# Mutations in a minibinder against bacterial S23 ribosomal protein

The target was the bacterial S23 ribosomal protein.

Target sequence: MFYKDLDVYKKSIDFVVDIYKTTESFPESEKFGLISQLRRAAVSLPSNLAEGSGRNGRKELINFLHLARGSLFEIGTQLEISHRLRFVSQENYAKLEERRATIQRMMNALISSLRKKGENND

Starting binder sequence: SDEEEEAENKKNIKTLADALEEYKAVKKVYRNSKKIGHDKEVVSTLKKQVKKVRKQIIELIKKLIKAGKLNADEQALVDEAAAEVA

Here is the predicted structure of the unmutated complex.
């Protein structure tokens, strides 16, 4: 499947923009802390999706999907910390968390689908 | 003091390594967003961020060269970053 046509890939790019816009309002003291960490984790998400889609093997694609999902978990923890520190409003945190969770569910479904396909094609 | 200067250099080296990794990744996301014809606002926002990280890297390189106290591994990182933003 061509990753450019995947809804999860387009949503992952939207999420990168969400994170960059949200972290624009963070304190300057976090420039090399939470701002940097969140942005790094966010950009790795579509990057791993693109890298996995360029591979010829189902196993390799699944590995990159696991890496992308790891980034989603990292973002989740960092967003919660940011919210507890009051860098992100409750309203914006809830929106970001829902978008993160949606991408995670799509990724879980894709991984599950690829594993079933491999079992049937044994 | 020398101790304060050395601590600042080590901090700047770590920051440079993180910024270089971010630069490579966000530049790839930007290029892909253009390639797939994503929303104009999304592409424009990513372009702006690529430029911001590039500028950050250039400023860090200038600080580290001015300090002039880099070991071989640190110099290699600075050289890689300079090549990437050239």

All structures and binding outcomes described here were predicted by computation, and none was measured.

## Round 1: T15N and D18G

In the binder's first helix, T15 lay against target F32, while D18 grazed target S36 and R40. By the model, the double mutant was far more likely to bind, and it became the running best. N15 stayed on F32 and G18 still brushed R40. Elsewhere, binder E22 met target R40, binder V26 met target Y20, and binder Q49 hydrogen-bonded to target E24. Removing the aspartate side chain may have let the helix settle closer, although neither mutation was tested alone.

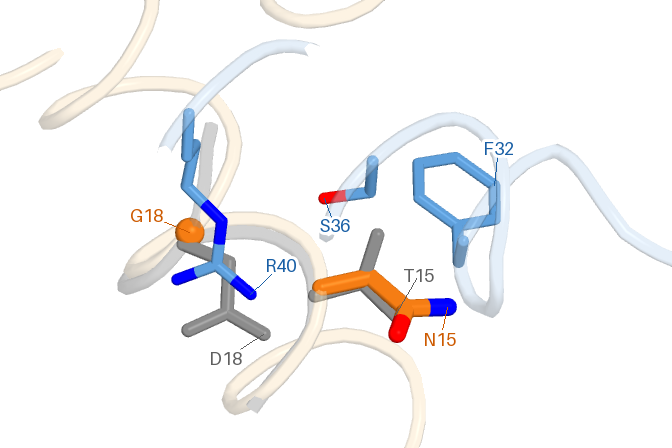
T15N and D18G beside target F32, S36 and R40, with old side chains gray, new ones orange and target residues blue. Dashes in these pictures mark polar contacts in a single prediction; some don't hold up in repeat predictions, and the text doesn't count them.

## Round 2: V26F and Q56E

Binder V26 touched target Y20 and V43, and Q56, in the binder's second helix, rested on target K31. The pair was predicted to be very harmful and was dropped. No reliable bound arrangement emerged, possibly because phenylalanine was too large for the valine's space.

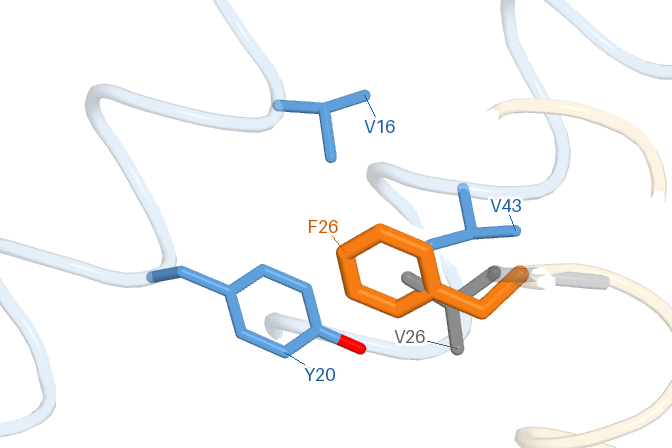
V26F with target V16, Y20 and V43.

## Round 3: E22D and Q56R

Binder E22 hydrogen-bonded to target Y20 and leaned on target R40, while binder Q56 met target K31. The model rated binding far less likely, so the running best stood. The binder could not be placed with confidence. Aspartate may have been too short to reach Y20, and arginine may have repelled K31.

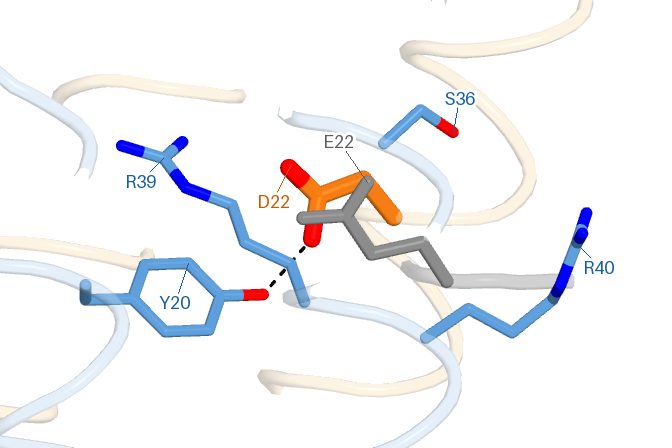
E22D near target Y20, R39 and R40.

## Round 4: V26Y and E59Y

Binder V26 sat against target Y20 and V43, whereas binder E59 had no lasting target contact. Predicted to be severely harmful, both tyrosines were discarded. The complex again lacked a dependable structure, and this repeat with a different accompanying mutation suggested that position 26 had no room for an aromatic ring.

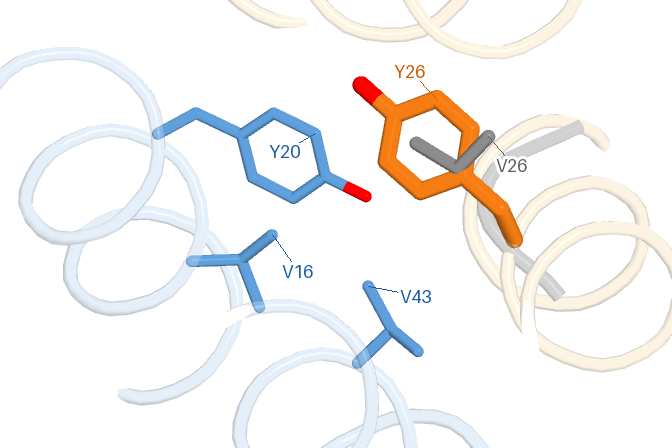
V26Y beside target V16, Y20 and V43.

## Round 5: A25L and Q56D

Binder A25 touched target V43, and binder Q56 lay on target K31. This variant was more likely to bind, by the model, and replaced the running best. L25 kept the V43 contact and D56 formed a salt bridge with K31, though binder Q49 lost its hydrogen bond to target E24. Greater hydrophobic burial, the new charge pair or both could have supplied the gain.

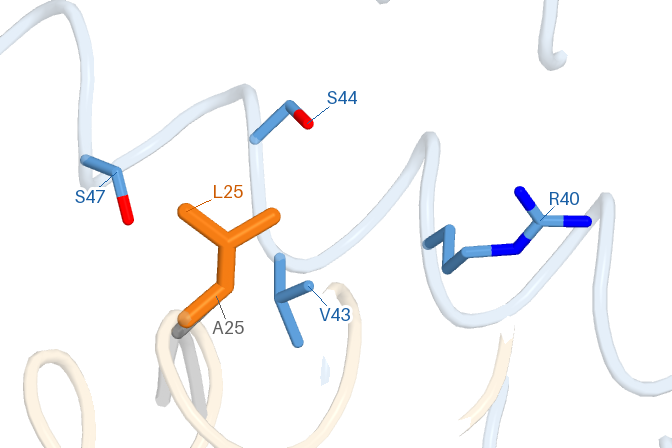
A25L with target R40, V43, S44 and S47.

## Round 6: E22A and K52R

Binder E22 hydrogen-bonded to target Y20 and nestled against it and target R39 and R40; binder K52 had no stable partner. The mutations were predicted to be highly harmful and were not kept. A22 made no lasting contact, and binder V26 left Y20. R52 formed a salt bridge with target E24 but also approached the positive R39. That bridge probably could not make up for the glutamate's lost interactions.

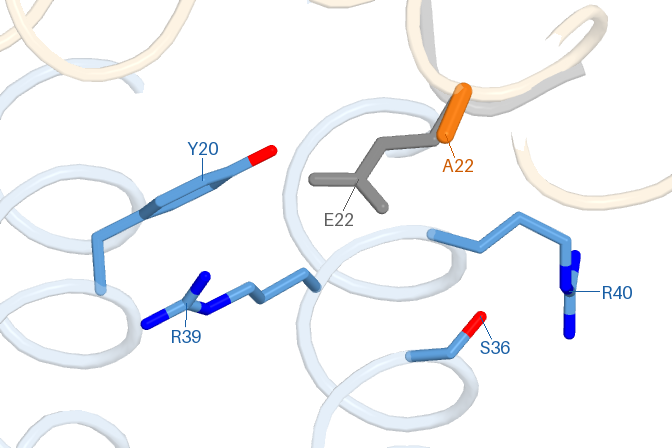
E22A among target Y20, R39 and R40.

## Round 7: V26I and H38K

Binder V26 contacted target Y20 and V43. In the binder's loop, H38 lay on target K10 and I13 and hydrogen-bonded to target D14. The pair was predicted to be harmless but no real improvement, leaving the running best unchanged. I26 kept the valine's partners, and K38 touched I13 and formed a salt bridge with D14. Each replacement seemed to fill much the same role as its predecessor.

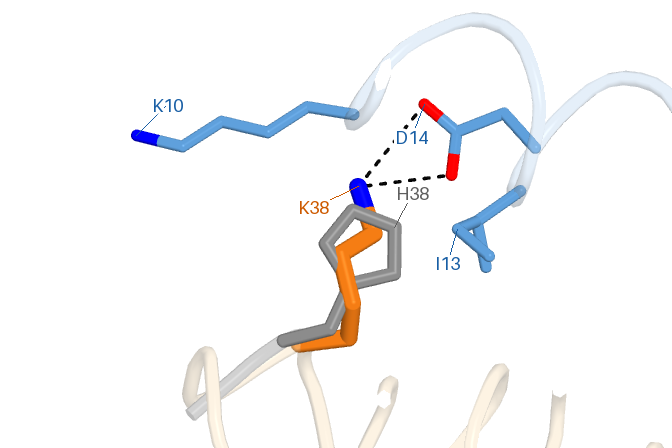
H38K beside target K10, I13 and D14.

## Round 8: G18E and D56Y

Binder G18 skimmed target R40, and binder D56 paired with the charge of target K31. Binding became far less likely in the model, and the variant was set aside. E18 only grazed target F32 and S36. Y56 lay across K31 and F32 without a salt bridge, while binder L60 lost its contact with F32. The missing charge pair or renewed bulk at position 18 may have been responsible.

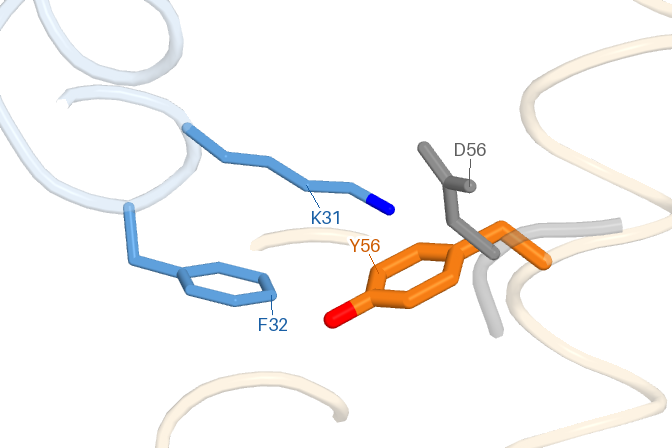
D56Y with target K31 and F32.

## Round 9: L25E and E41F

Binder L25 rested on target V43, while binder E41 scarcely reached target K21. The prediction was that this pair was very harmful, so it was rejected. E25 still touched V43 and hydrogen-bonded to target S47, and F41 lay against K21. The contacts alone did not explain the decline, though burying a carboxylate beside a valine could have been costly.

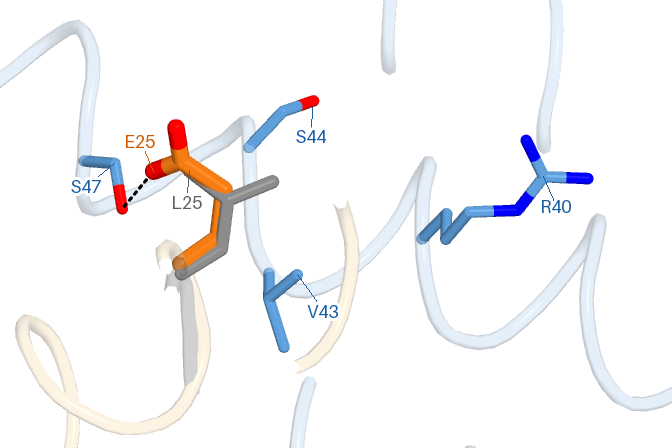
L25E near target V43, S44 and S47.

## Round 10: E22H and Q49F

Binder E22 and Q49 both touched target Y20, with E22 also hydrogen-bonding to it and contacting target R39 and R40. The mutant was much less likely to bind, by the model, and went no further. H22 preserved the hydrogen bond but left R40, and binder E21 lost its salt bridge to that arginine. F49 covered target V17 and Y20, which binder V42 and V26, respectively, no longer touched. The rings may have disturbed neighbouring packing.

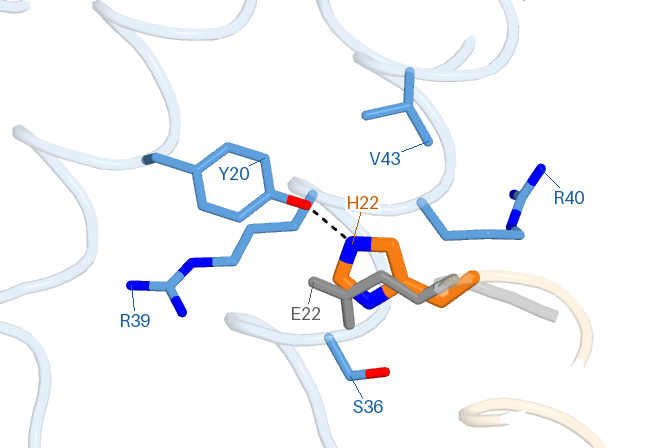
E22H with target Y20, R39, R40 and V43.

## Round 11: E41Y and K52Q

Binder E41 made only glancing contact with target K21, and binder K52 had no persistent partner. These mutations were predicted to be harmful, and the running best remained. Y41 merely brushed target V17 and K21, and Q52 stayed unengaged. Binder E22 lost target R39 and binder V29 lost target V43, perhaps reflecting a shift of the first helix.

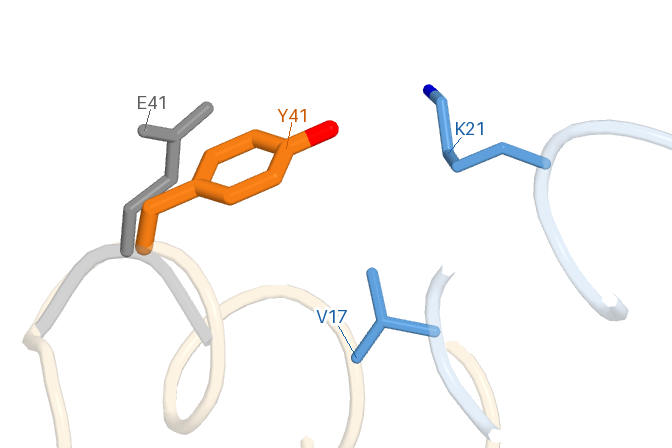
E41Y beside target V17 and K21.

## Round 12: E41N and Q49L

Binder E41 grazed target K21, and binder Q49 leaned on target Y20. The model judged the variant less likely to bind, and it was dropped. N41 made no stable contact and L49 stayed on Y20, while binder V26 and V42 lost target Y20 and V17, respectively. Removing a negative charge near K21 may have contributed, as in rounds 9 and 11.

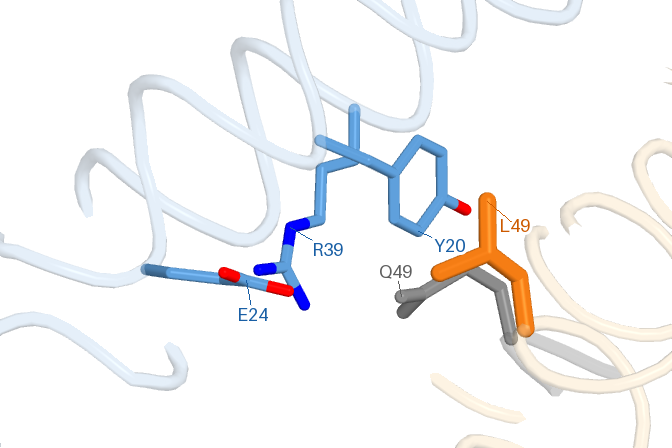
Q49L with target Y20, E24 and R39.

## Round 13: T45R and L60K

Binder T45 touched target V17, and binder L60 touched target F32. Together the mutations were predicted to be strongly harmful, and neither was retained. R45 kept V17 and formed a salt bridge with target E24, while K60 lay on F32 close to target K31. Repulsion between the lysines, or placing charges on hydrophobic surfaces, plausibly outweighed the bridge.

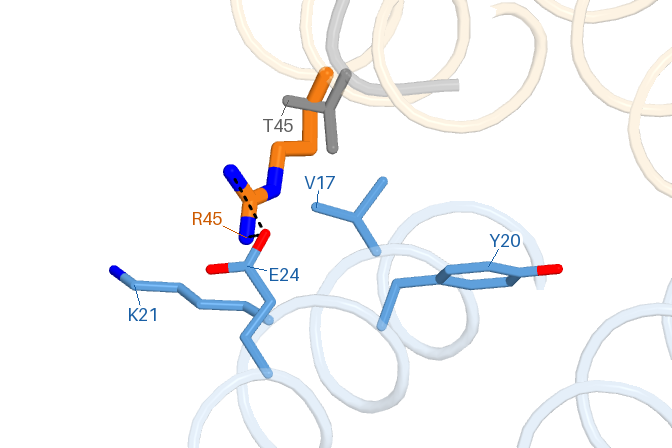
T45R among target V17, Y20, K21 and E24.

## Round 14: G18N and L25F

Binder G18 lightly touched target R40, and binder L25 met target V43. By the model, this design was far less likely to bind than the running best, which stayed. N18 grazed target S36 and R40, and F25 spread over target V43, S44 and S47, but binder S33 lost target I13. Extra bulk at either position may have tilted the helix away.

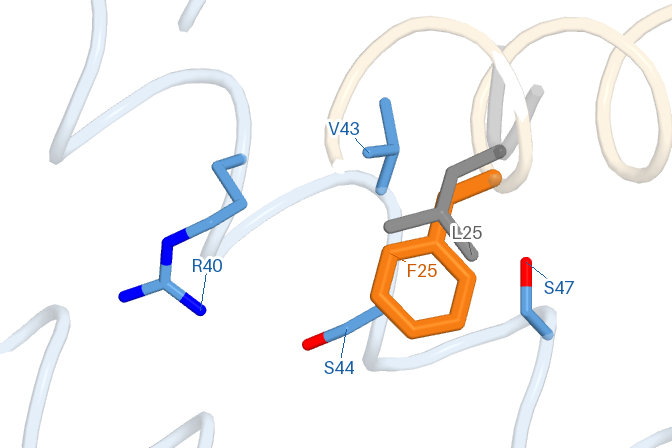
L25F beside target V43, S44 and S47.

## Round 15: N32F and I36E

Binder N32 hydrogen-bonded to target Y9, and binder I36 lay against target Y9 and K10. The pair was predicted to be very harmful and was abandoned. F32 moved onto target A50, and E36 only brushed target Y3. Both positions had let go of Y9, which probably loosened this end of the interface.

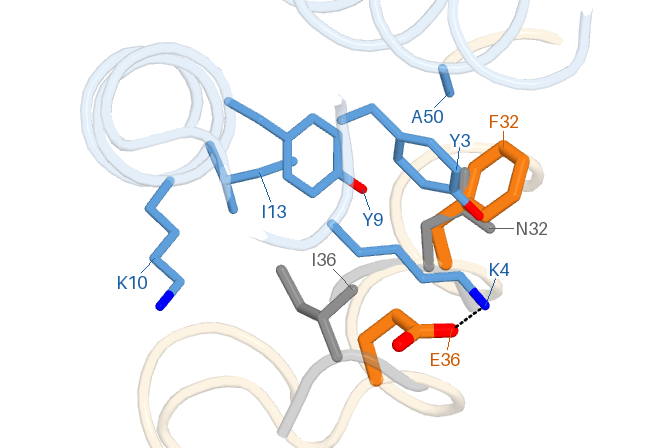
N32F and I36E with target Y3, Y9, K10 and A50.

## Round 16: V29I and H38W

Binder V29 sat among target I13, V43 and P46, while binder H38 engaged target K10, I13 and D14. Modelled binding was far less likely, and the running best was kept. No trustworthy complex was obtained. Either larger side chain could have caused crowding, but their effects could not be separated.

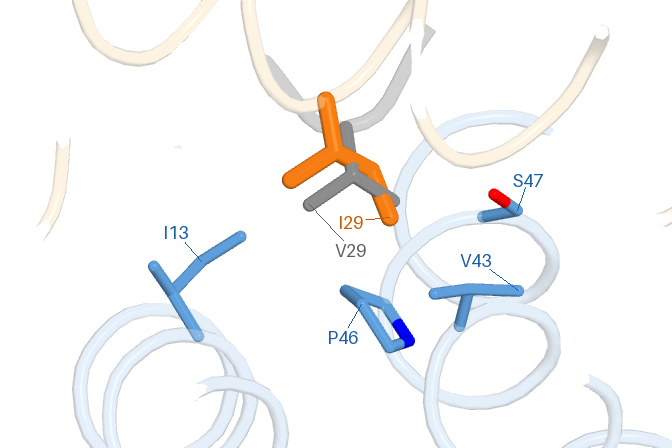
V29I near target I13, V43 and P46.

## Round 17: L25H and L60F

Binder L25 and L60 rested on target V43 and F32, respectively. Replacing them was predicted to be highly harmful, so both leucines stayed. H25 touched target V43, S44 and S47, hydrogen-bonding to the last, and F60 remained on F32. Binder E22 lost target R39. As in round 14, a rigid ring at position 25 may have fitted poorly despite reaching more of the target.

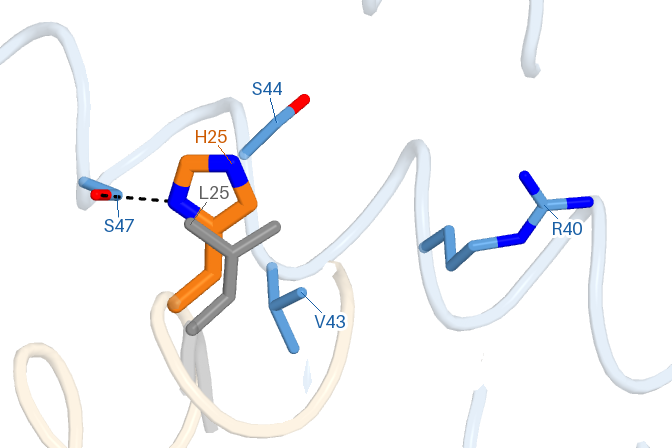
L25H with target V43, S44 and S47.

## Round 18: D39K and T45F

D39, in the binder's loop, had no lasting target contact, and binder T45 touched target V17. The pair was predicted to be helpful and was carried into the running best. K39 remained unengaged, whereas F45 spanned target V17, Y20 and K21. Binder H38 gained a hydrogen bond to the backbone of target K10, while binder V26 and V42 lost Y20 and V17, respectively. The ring's broader coverage was a plausible cause, although the loop's charge reversal may also have mattered.

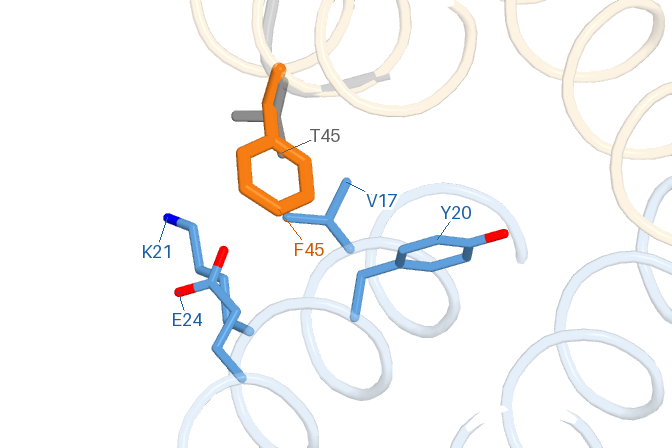
T45F beside target V17, Y20, K21 and E24.

## The final design and what the predictions favored

The best design overall came from round 18 and carried T15N, D18G, A25L, D39K, T45F and Q56D. By the model, it was far more likely to bind than the start, and its interface was predicted with confidence.

Final binder sequence: SDEEEEAENKKNIKNLAGALEEYKLVKKVYRNSKKIGHKKEVVSFLKKQVKKVRKDIIELIKKLIKAGKLNADEQALVDEAAAEVA

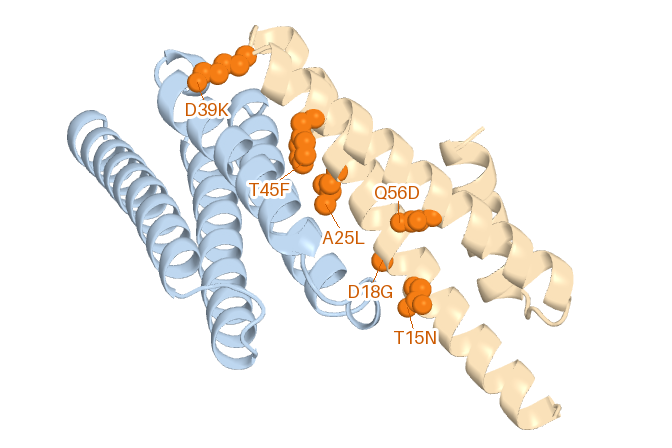
The whole final complex, with the target pale blue, the binder pale orange and side chains that differ from the start as orange spheres.

Because mutations came in pairs, preferences at single positions remained inferences. The predictions favored an aliphatic centre on the binder's first helix, with L25, V26 and V29 around target V43. On the second helix they favored an aromatic F45 over target V17, Y20 and K21, supported by binder L46 and Q49, and a leucine at position 60 against target F32. At the other end, binder N32 and I36 held target Y9.

The favored polar contacts matched the target's own groups. Binder E22 hydrogen-bonded to target Y20, binder H38 did so to target D14, and binder E21, K28 and D56 formed salt bridges with target R40, E51 and K31, respectively. Glycine was preferred at binder position 18, and isoleucine at 26 was tolerated together with lysine at 38.

The predictions disfavored binders with aromatic rings at 26, a ring or acid at 25, replacements for E22 or E41, a positive charge near target K31, or no hold on target Y9. An added hydrogen bond or salt bridge did not ensure a predicted gain, particularly when established packing was lost.